A phenylalanine sits on an exposed strand of this target, a pentapeptide repeat-containing protein from Bacteroidota, with more aromatic side chains close by in a helix and a loop. The binder is an 86-residue minibinder, changed one mutant at a time, and each mutant is built on and compared with the best design so far, the incumbent. Every structure and every effect on binding described here comes from computation, and none has been measured.

The target sequence is: MTSIYDTGFRNAAFKNCKILGVDFTRCNKYMFSFSFDNCIMDYCTFYGTKLKKTKFLQCSLKEVDFSETDLTSALFTKSDLTGAVFSKTLLEKADFKSATNISIDPEFNTLKKAKFSAFQLEGLLLKYQLDIQYDN

The starting binder is: MKEQLKEIGRLYFAGKISEMEVMFRILDVFEEYEIEVASFELEFFINEDGEREFEAIVYDEEGEPIILTAAENGTVTVLDAEEINN

Computed backbone of the complex, before any changes:
Amino acid sequence: MTSIYDTGFRNAAFKNCKILGVDFTRCNKYMFSFSFDNCIMDYCTFYGTKLKKTKFLQCSLKEVDFSETDLTSALFTKSDLTGAVFSKTLLEKADFKSATNISIDPEFNTLKKAKFSAFQLEGLLLKYQLDIQYDN
Amino acid sequence: MKEQLKEIGRLYFAGKISEMEVMFRILDVFEEYEIEVASFELEFFINEDGEREFEAIVYDEEGEPIILTAAENGTVTVLDAEEINN
């Protein structure tokens, strides 16, 4: 028999919020699963947190620290990742198809089955300083 | 507990705390009263009168809600489950 009181499941949903420079590792004691819709979250840190399947919908995520974060199957739909840091980040199946300004080094992150559009792939190669030309 | 929650709304529109401090201070109040939070929802919007407003909805482990609403005109309300059902 499984009681709903046997879970530790908690949810926190934010819509239209300005969440600047927040250290979400402080939320570990609450064990929240997060969702963000149309939030400005610049300069936040999620260092070392577990954010599987987290949704960042239409968010500003400028200079956010996702280092050592589990973002397996996370969504970055229409979200701006300018300057966001991904180091030792689990991004298996993470969806970047409509995200912008990504910069992710594949040598230091887990990207198995992560989803990208063609114009985002240059963001995986930025350390090489390539001169990339696109044909239309 | 309600007056502590109302003070959070007043502090926000007085420019004394940020939007994220609204969440952390609300959670601190629930922790002080030893109430476990199952979910937390926070939304900022423009209300029918054209004023900035926020609504925080907090559910305990039994699914009972407490709703804090604050508007920039100074109106601040807290409704518990009994008040919501009436």

That phenylalanine is the target's F14. In the starting model, the binder's first strand runs beside it, using A38, F40, L42 and F44 to make backbone hydrogen bonds with the target's N11, A13 and K15. The binder's second helix lays M20, M23 and L27 over a hydrophobic patch formed by the target's F14, I19, V22, F24, Y30 and F32. Around the edges, binder E36 and E43 form salt bridges with target R10 and K15. Both chains have an F24, so keep an eye on whose is meant.

If F24I were the binder's only difference from the incumbent, would binding stay the same? No, it is predicted to fall sharply. The binder's F24, on the second helix, only grazes target C27 in the starting model, and with isoleucine there the complex has no reliable predicted arrangement. So light a contact does not explain so large a loss. The ring may fill space or support the helix in a way that a shorter, β-branched side chain cannot.

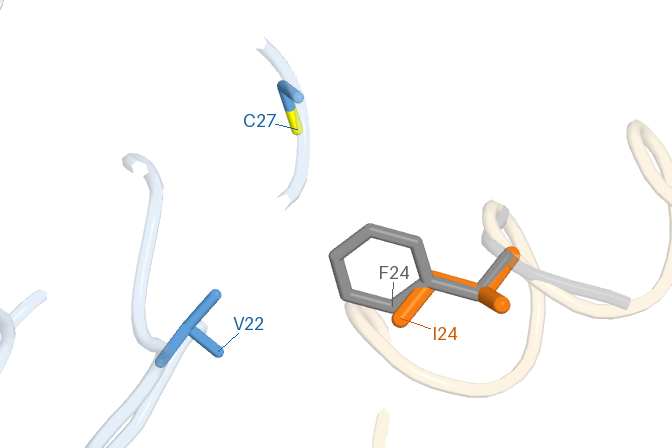
F24I laid onto the earlier pose near target V22 and C27, with the old side chain gray, the new one orange and target residues blue. In every panel, a dashed line is a polar contact in that particular model; the text follows the consensus of the predictions, so the two can differ.

Does binding get better or worse with F40H? Worse, the prediction says. On the binder's first strand, F40 rests against target F14 and F32 while its backbone pairs with N11 and A13. Histidine lies against R10 instead and pairs with F9 and N11, and binder E43 no longer leans on target K15. The strand appears to slip by two residues, perhaps because a smaller, more polar ring is a poor anchor in the aromatic patch.

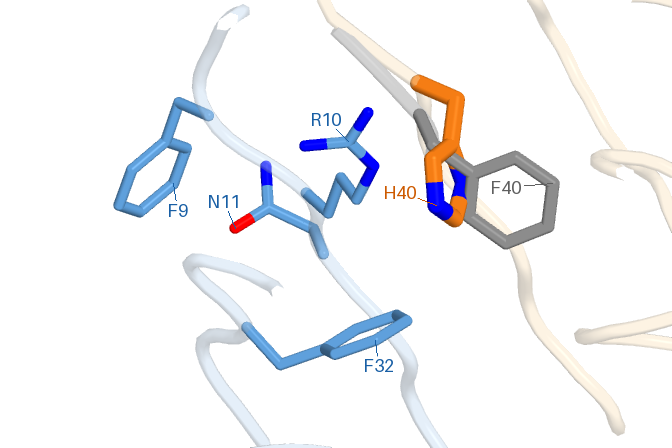
F40H with target F9, R10, N11 and F32, the old binder laid onto the new pose.

Does E31Q strengthen the binder's hold on the target? No, predicted binding stays roughly where it was. Position 31 is on the second helix, and neither glutamate nor glutamine makes a lasting contact with the target here. Removing the charge seems to matter little, and the starting design remains the incumbent.

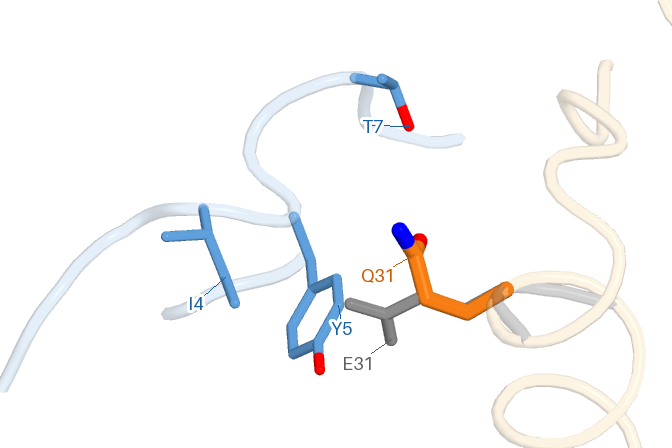
E31Q with target I4, Y5 and T7, the old binder laid onto the new pose.

Would binding be unchanged if the binder took on F24Q, E41P and F44L together? No, it is expected to decrease. Before the changes, F24 brushes target C27, E41 brushes A13, and F44 touches C17 while its backbone bonds to K15 and N16. Afterwards the model cannot place the binder with confidence. Blame cannot be assigned, but losing the ring at 24 is suspect, and so is proline, which lacks a backbone NH and tends to distort a strand.

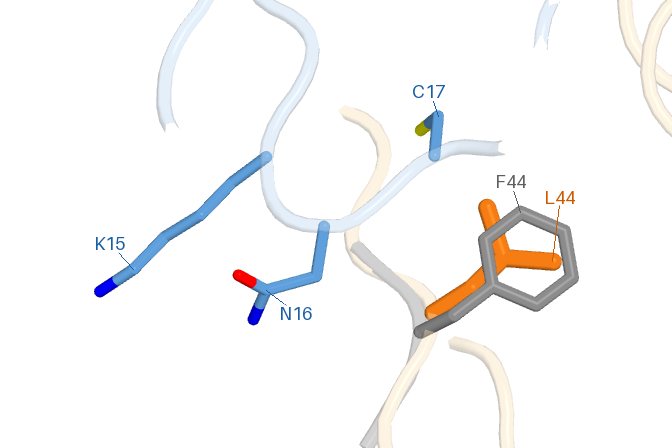
F44L laid onto the earlier pose beside target K15, N16 and C17.

Is E41M a change for better or for worse? For better, going by the model. Glutamate at this first-strand position hardly reaches target A13, whereas methionine settles against it. A flexible, nonpolar side chain is plausibly a better neighbour for alanine's methyl group than a carboxylate is. This mutant becomes the incumbent.

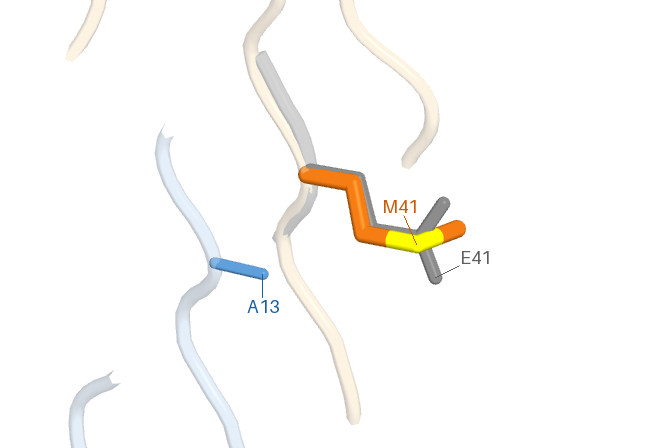
E41M next to target A13.

Do F24Y, E36R and E43N tighten the binder's grip? No, predicted binding gets weaker. In the incumbent, binder F24 now lies against target V22, R26 and C27, and tyrosine keeps only C27. The loop residue E36 had a salt bridge with target R10, but arginine touches T7 and brings a positive charge close to R10. At 43, asparagine still touches K15 but trades the salt bridge for a hydrogen bond to N16.

Elsewhere, binder E19 picks up target C17 and binder F40 loses F14. Giving up those salt bridges and adding a repulsion could account for the decline, though no one change can be singled out.

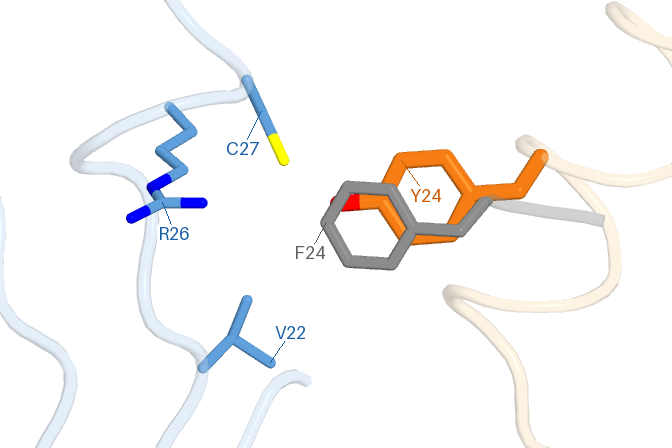
F24Y with target V22, R26 and C27.

With E51D as the only difference, would binding remain the same? Yes, it is computed to be about the same. Position 51 is on the binder's second strand, out of the target's reach both before and after. The change keeps the charge and trims one carbon, and it is not carried forward.

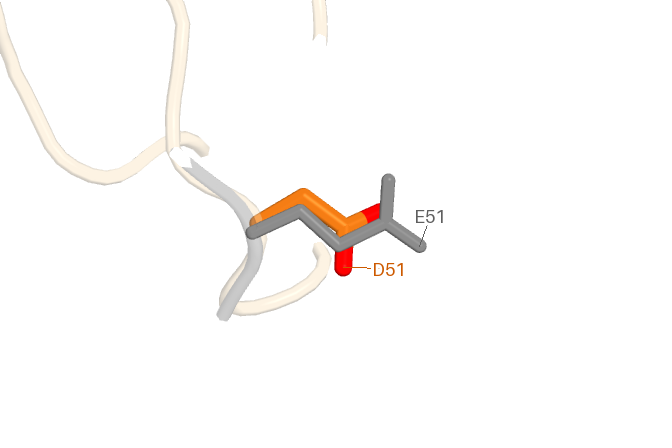
E51D, with no target residue close enough to be drawn.

Which way does binding go with M23F, M41E and A71T? It is predicted to get much better. On the second helix, M23 touched only target F14, while phenylalanine reaches A12, F14 and F32. M41E restores the original glutamate and gives up most of the contact with A13, and position 71, on the third strand, stays clear of the target. Binder F24 also gains target Y30, while binder F40 loses F14.

The likeliest explanation is that the new ring nestles among the target's aromatic side chains, although this mutant does not isolate it. All three changes go into the new incumbent, so the methionine at 41 is gone.

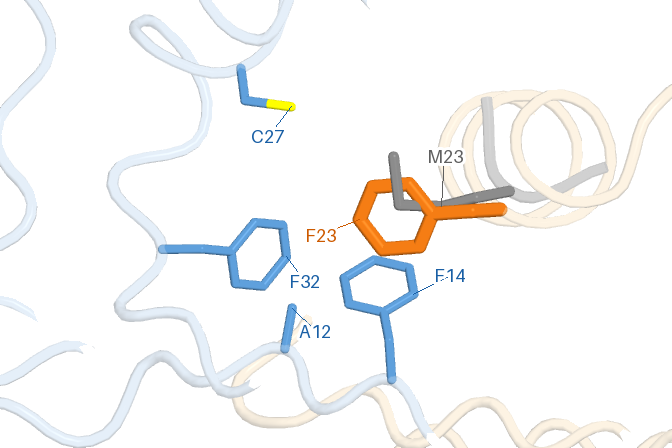
M23F among target A12, F14, C27 and F32.

Do E21D, L27V and E36L strengthen binding? No, the modelled strength hardly moves. Position 21 on the helix makes no lasting contact either way, and valine at 27 touches target Y30 and F32 just as leucine did. E36 only skims R10 in this incumbent, and leucine lies against both Y5 and R10. Binder D28 gains a hydrogen bond to target Y30, and binder E31 comes to rest on the same ring. These extra contacts bring no net gain, and the incumbent stays.

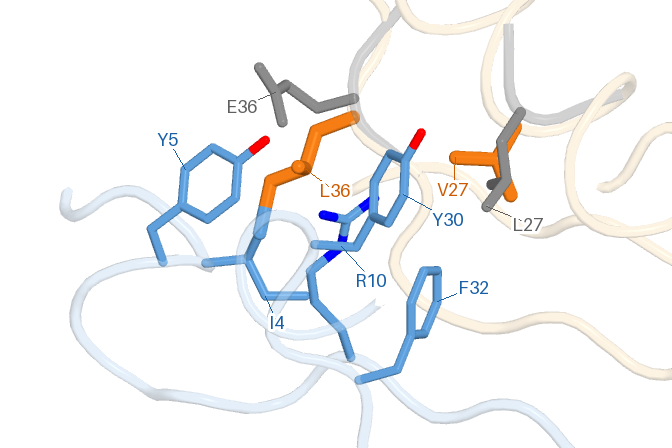
L27V and E36L with target I4, Y5, R10, Y30 and F32.

If M20A were the sole change, would binding hold steady? Yes, it is predicted to stay about level. The binder's M20 reaches from the helix to target F14, I19, V22 and F24, whereas alanine merely brushes K18, I19 and V22. Meanwhile the binder's own F24 shifts from target Y30 to V22, and binder E31 forms a salt bridge with target K29. Those adjustments may offset the lost packing. The incumbent keeps its methionine.

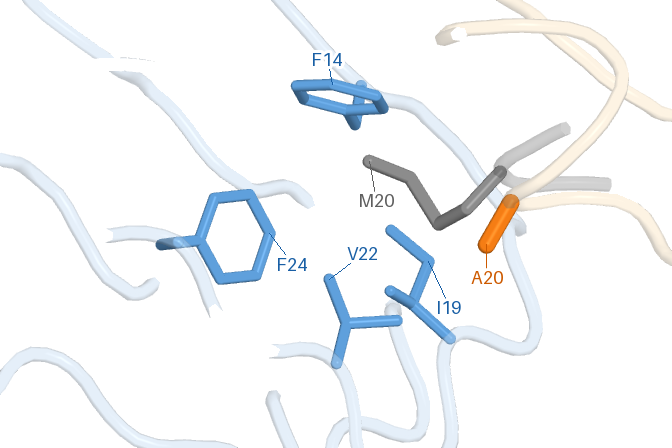
M20A with target F14, I19, V22 and F24.

Can we expect better or worse binding from F24V, L42F and E61I? Worse, according to the model. Binder F24 lay against target R26, C27 and Y30, and valine holds none of them. Phenylalanine at 42 keeps leucine's backbone bonds to A13 and K15 and its contacts with F14 and C17. In a loop, E61I loses a faint touch on S3 and I4, while binder F44 gains N16. The missing ring at 24 is the most plausible cause, in line with F24I, but the other changes may contribute.

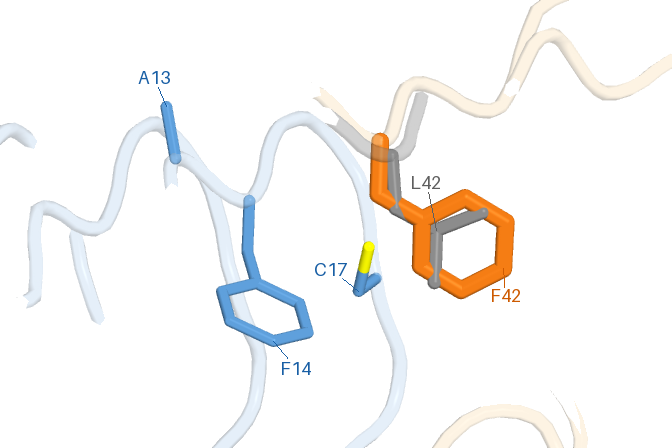
L42F beside target A13, F14 and C17.

Does the combination of A38Q, F44L and E61D improve the binder's hold? No, computed binding is much as before. Glutamine at 38 keeps the backbone pairing with target N11 and adds a hydrogen bond to the backbone of F9. Leucine at 44 keeps the bonds to K15 and N16, with its side chain against N16 in place of C17. Aspartate at 61 drops the faint contact with S3 and I4.

Binder F23, S39 and F40 gain target F34, N11 and F14 respectively, and binder V37 loses F32. The ends of the strand seem accommodating as long as the backbone pairing survives. Nothing is carried forward.

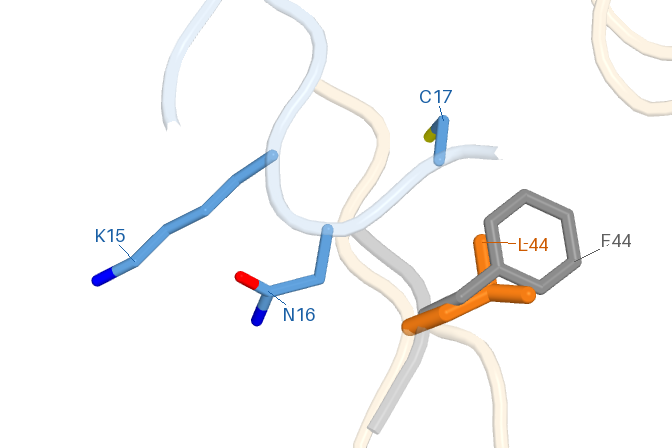
F44L beside target K15, N16 and C17.

Would binding be the same with F23R alone? No, a large drop is predicted. Binder F23 sits among target A12, F14 and F32, and with arginine in its place no dependable pose emerges. Burying a charge in that nonpolar cluster is probably costly, which supports the idea that this ring is central to the interface.

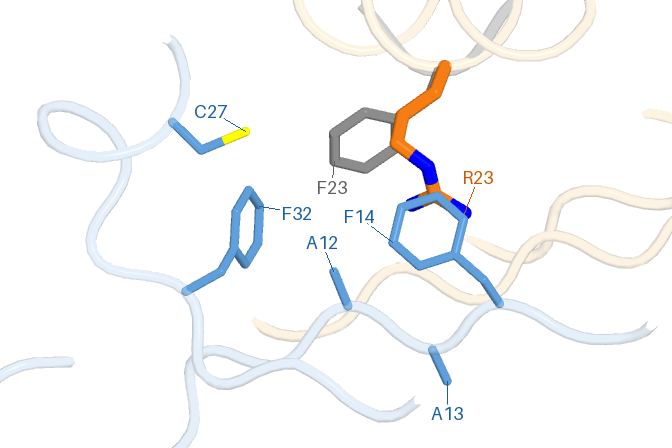
F23R laid onto the earlier pose among target A12, A13, F14, C27 and F32.

Would you expect the E19D mutant to bind more tightly or more loosely? More tightly, by the prediction. On the second helix, both glutamate and aspartate touch target K18 and hydrogen bond to its backbone. The only new contact is between binder F44 and target N16, so the contacts say little about the gain. The shorter side chain may make the same bond while giving up less freedom of motion. This mutant takes over as the incumbent.

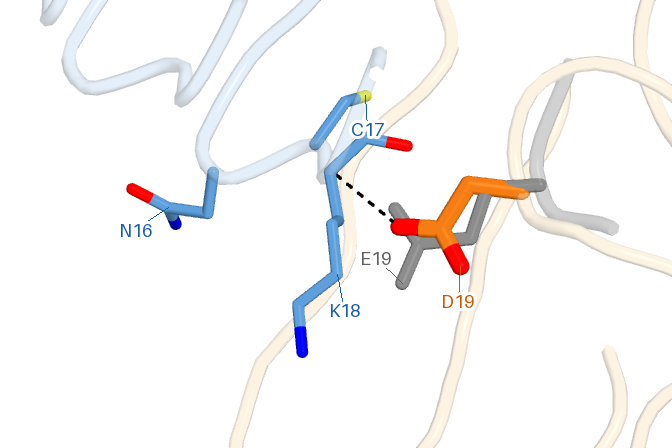
E19D near target N16, C17 and K18.

Do F40W, L42I and F44L reinforce the interface? No, predicted binding becomes far weaker. The three original residues pair with the target's backbone from N11 to N16, while their side chains touch A12, F14, N16 and C17. The mutant cannot be placed reliably at all. Since F44L was tolerated in another combination, suspicion falls on the bulky tryptophan, the reshaped side chain at 42, or the changes acting together.

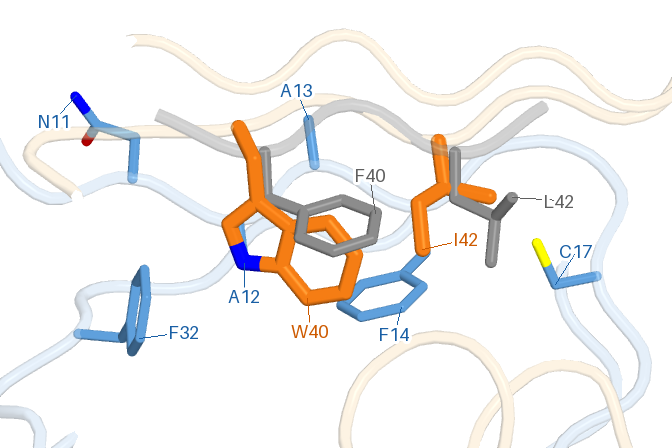
L42I and F40W laid onto the earlier pose along target N11, A12, A13, F14, C17 and F32.

If E36F, L42V and F44Y were the only differences, would binding stay put? Yes, it is expected to be about the same. Phenylalanine at 36 replaces the salt bridge to target R10 with a packing contact. Valine at 42 keeps the backbone bonds and F14 but loses C17, and tyrosine at 44 preserves all of phenylalanine's contacts. Binder F23 gains target F34, and binder F40 regains F14. The incumbent stands, but with valine accepted at 42, β-branching there looks less likely than the tryptophan to explain the previous result.

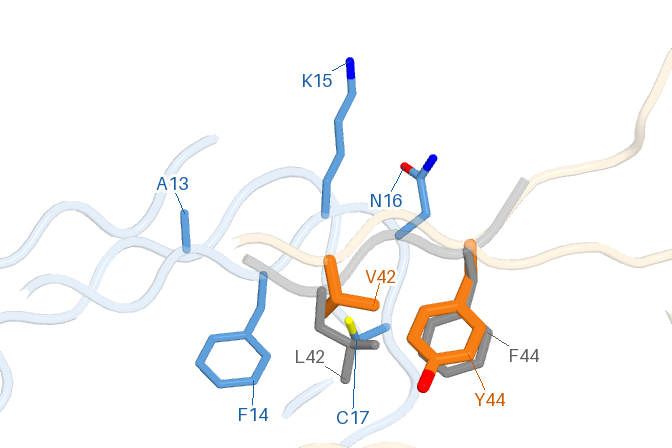
L42V and F44Y along target A13, F14, K15, N16 and C17.

Is binding better or worse with M20L? Worse, the model suggests. Leucine touches the same target residues as methionine, F14, I19, V22 and F24, so the contacts offer no explanation. Because alanine was tolerated, a need for more hydrophobic bulk is an unlikely reason. Leucine's branched shape may crowd a space that methionine can bend into and alanine simply leaves open.

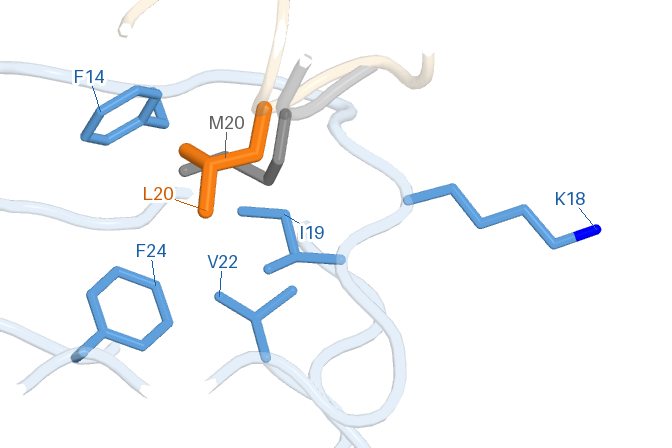
M20L with target F14, K18, I19, V22 and F24.

The best design overall is the incumbent carrying E19D, M23F and A71T. It is predicted to bind far better than the starting design, with a confidently modelled interface.

Its sequence is: MKEQLKEIGRLYFAGKISDMEVFFRILDVFEEYEIEVASFELEFFINEDGEREFEAIVYDEEGEPIILTATENGTVTVLDAEEINN

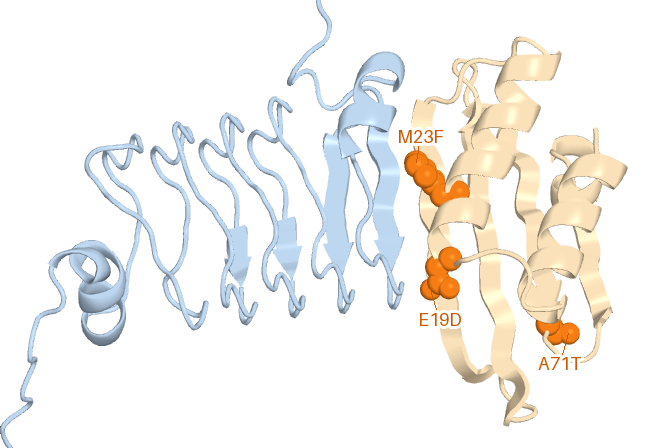
The whole final complex, with the target pale blue, the binder pale orange and the side chains that differ from the start as orange spheres.

For this target, the predictions favor a binder that pairs a strand with the backbone from N11 to N16 and covers the neighbouring hydrophobic patch with a helix. On the helix, they favor phenylalanine at 23, against target A12, F14 and F32, and another at 24, against V22, R26 and C27. Position 19 does best with aspartate bonding to the backbone of target K18. Position 20 accepts methionine or alanine, and 27 accepts leucine or valine beside target Y30 and F32.

On the strand, the predictions favor phenylalanine at 40, with more latitude for hydrophobic side chains at 42 and 44. Methionine at 41 gives a predicted gain in the starting design, though the best design does without it. Binder position 36 tolerates glutamate or a nonpolar residue beside target R10.

The changes to avoid, on these predictions, are arginine at 23, replacing the phenylalanine at 24, histidine at 40 and leucine at 20. Tryptophan at 40, proline at 41 and arginine at 36 also deserve caution, although each appears only alongside other changes.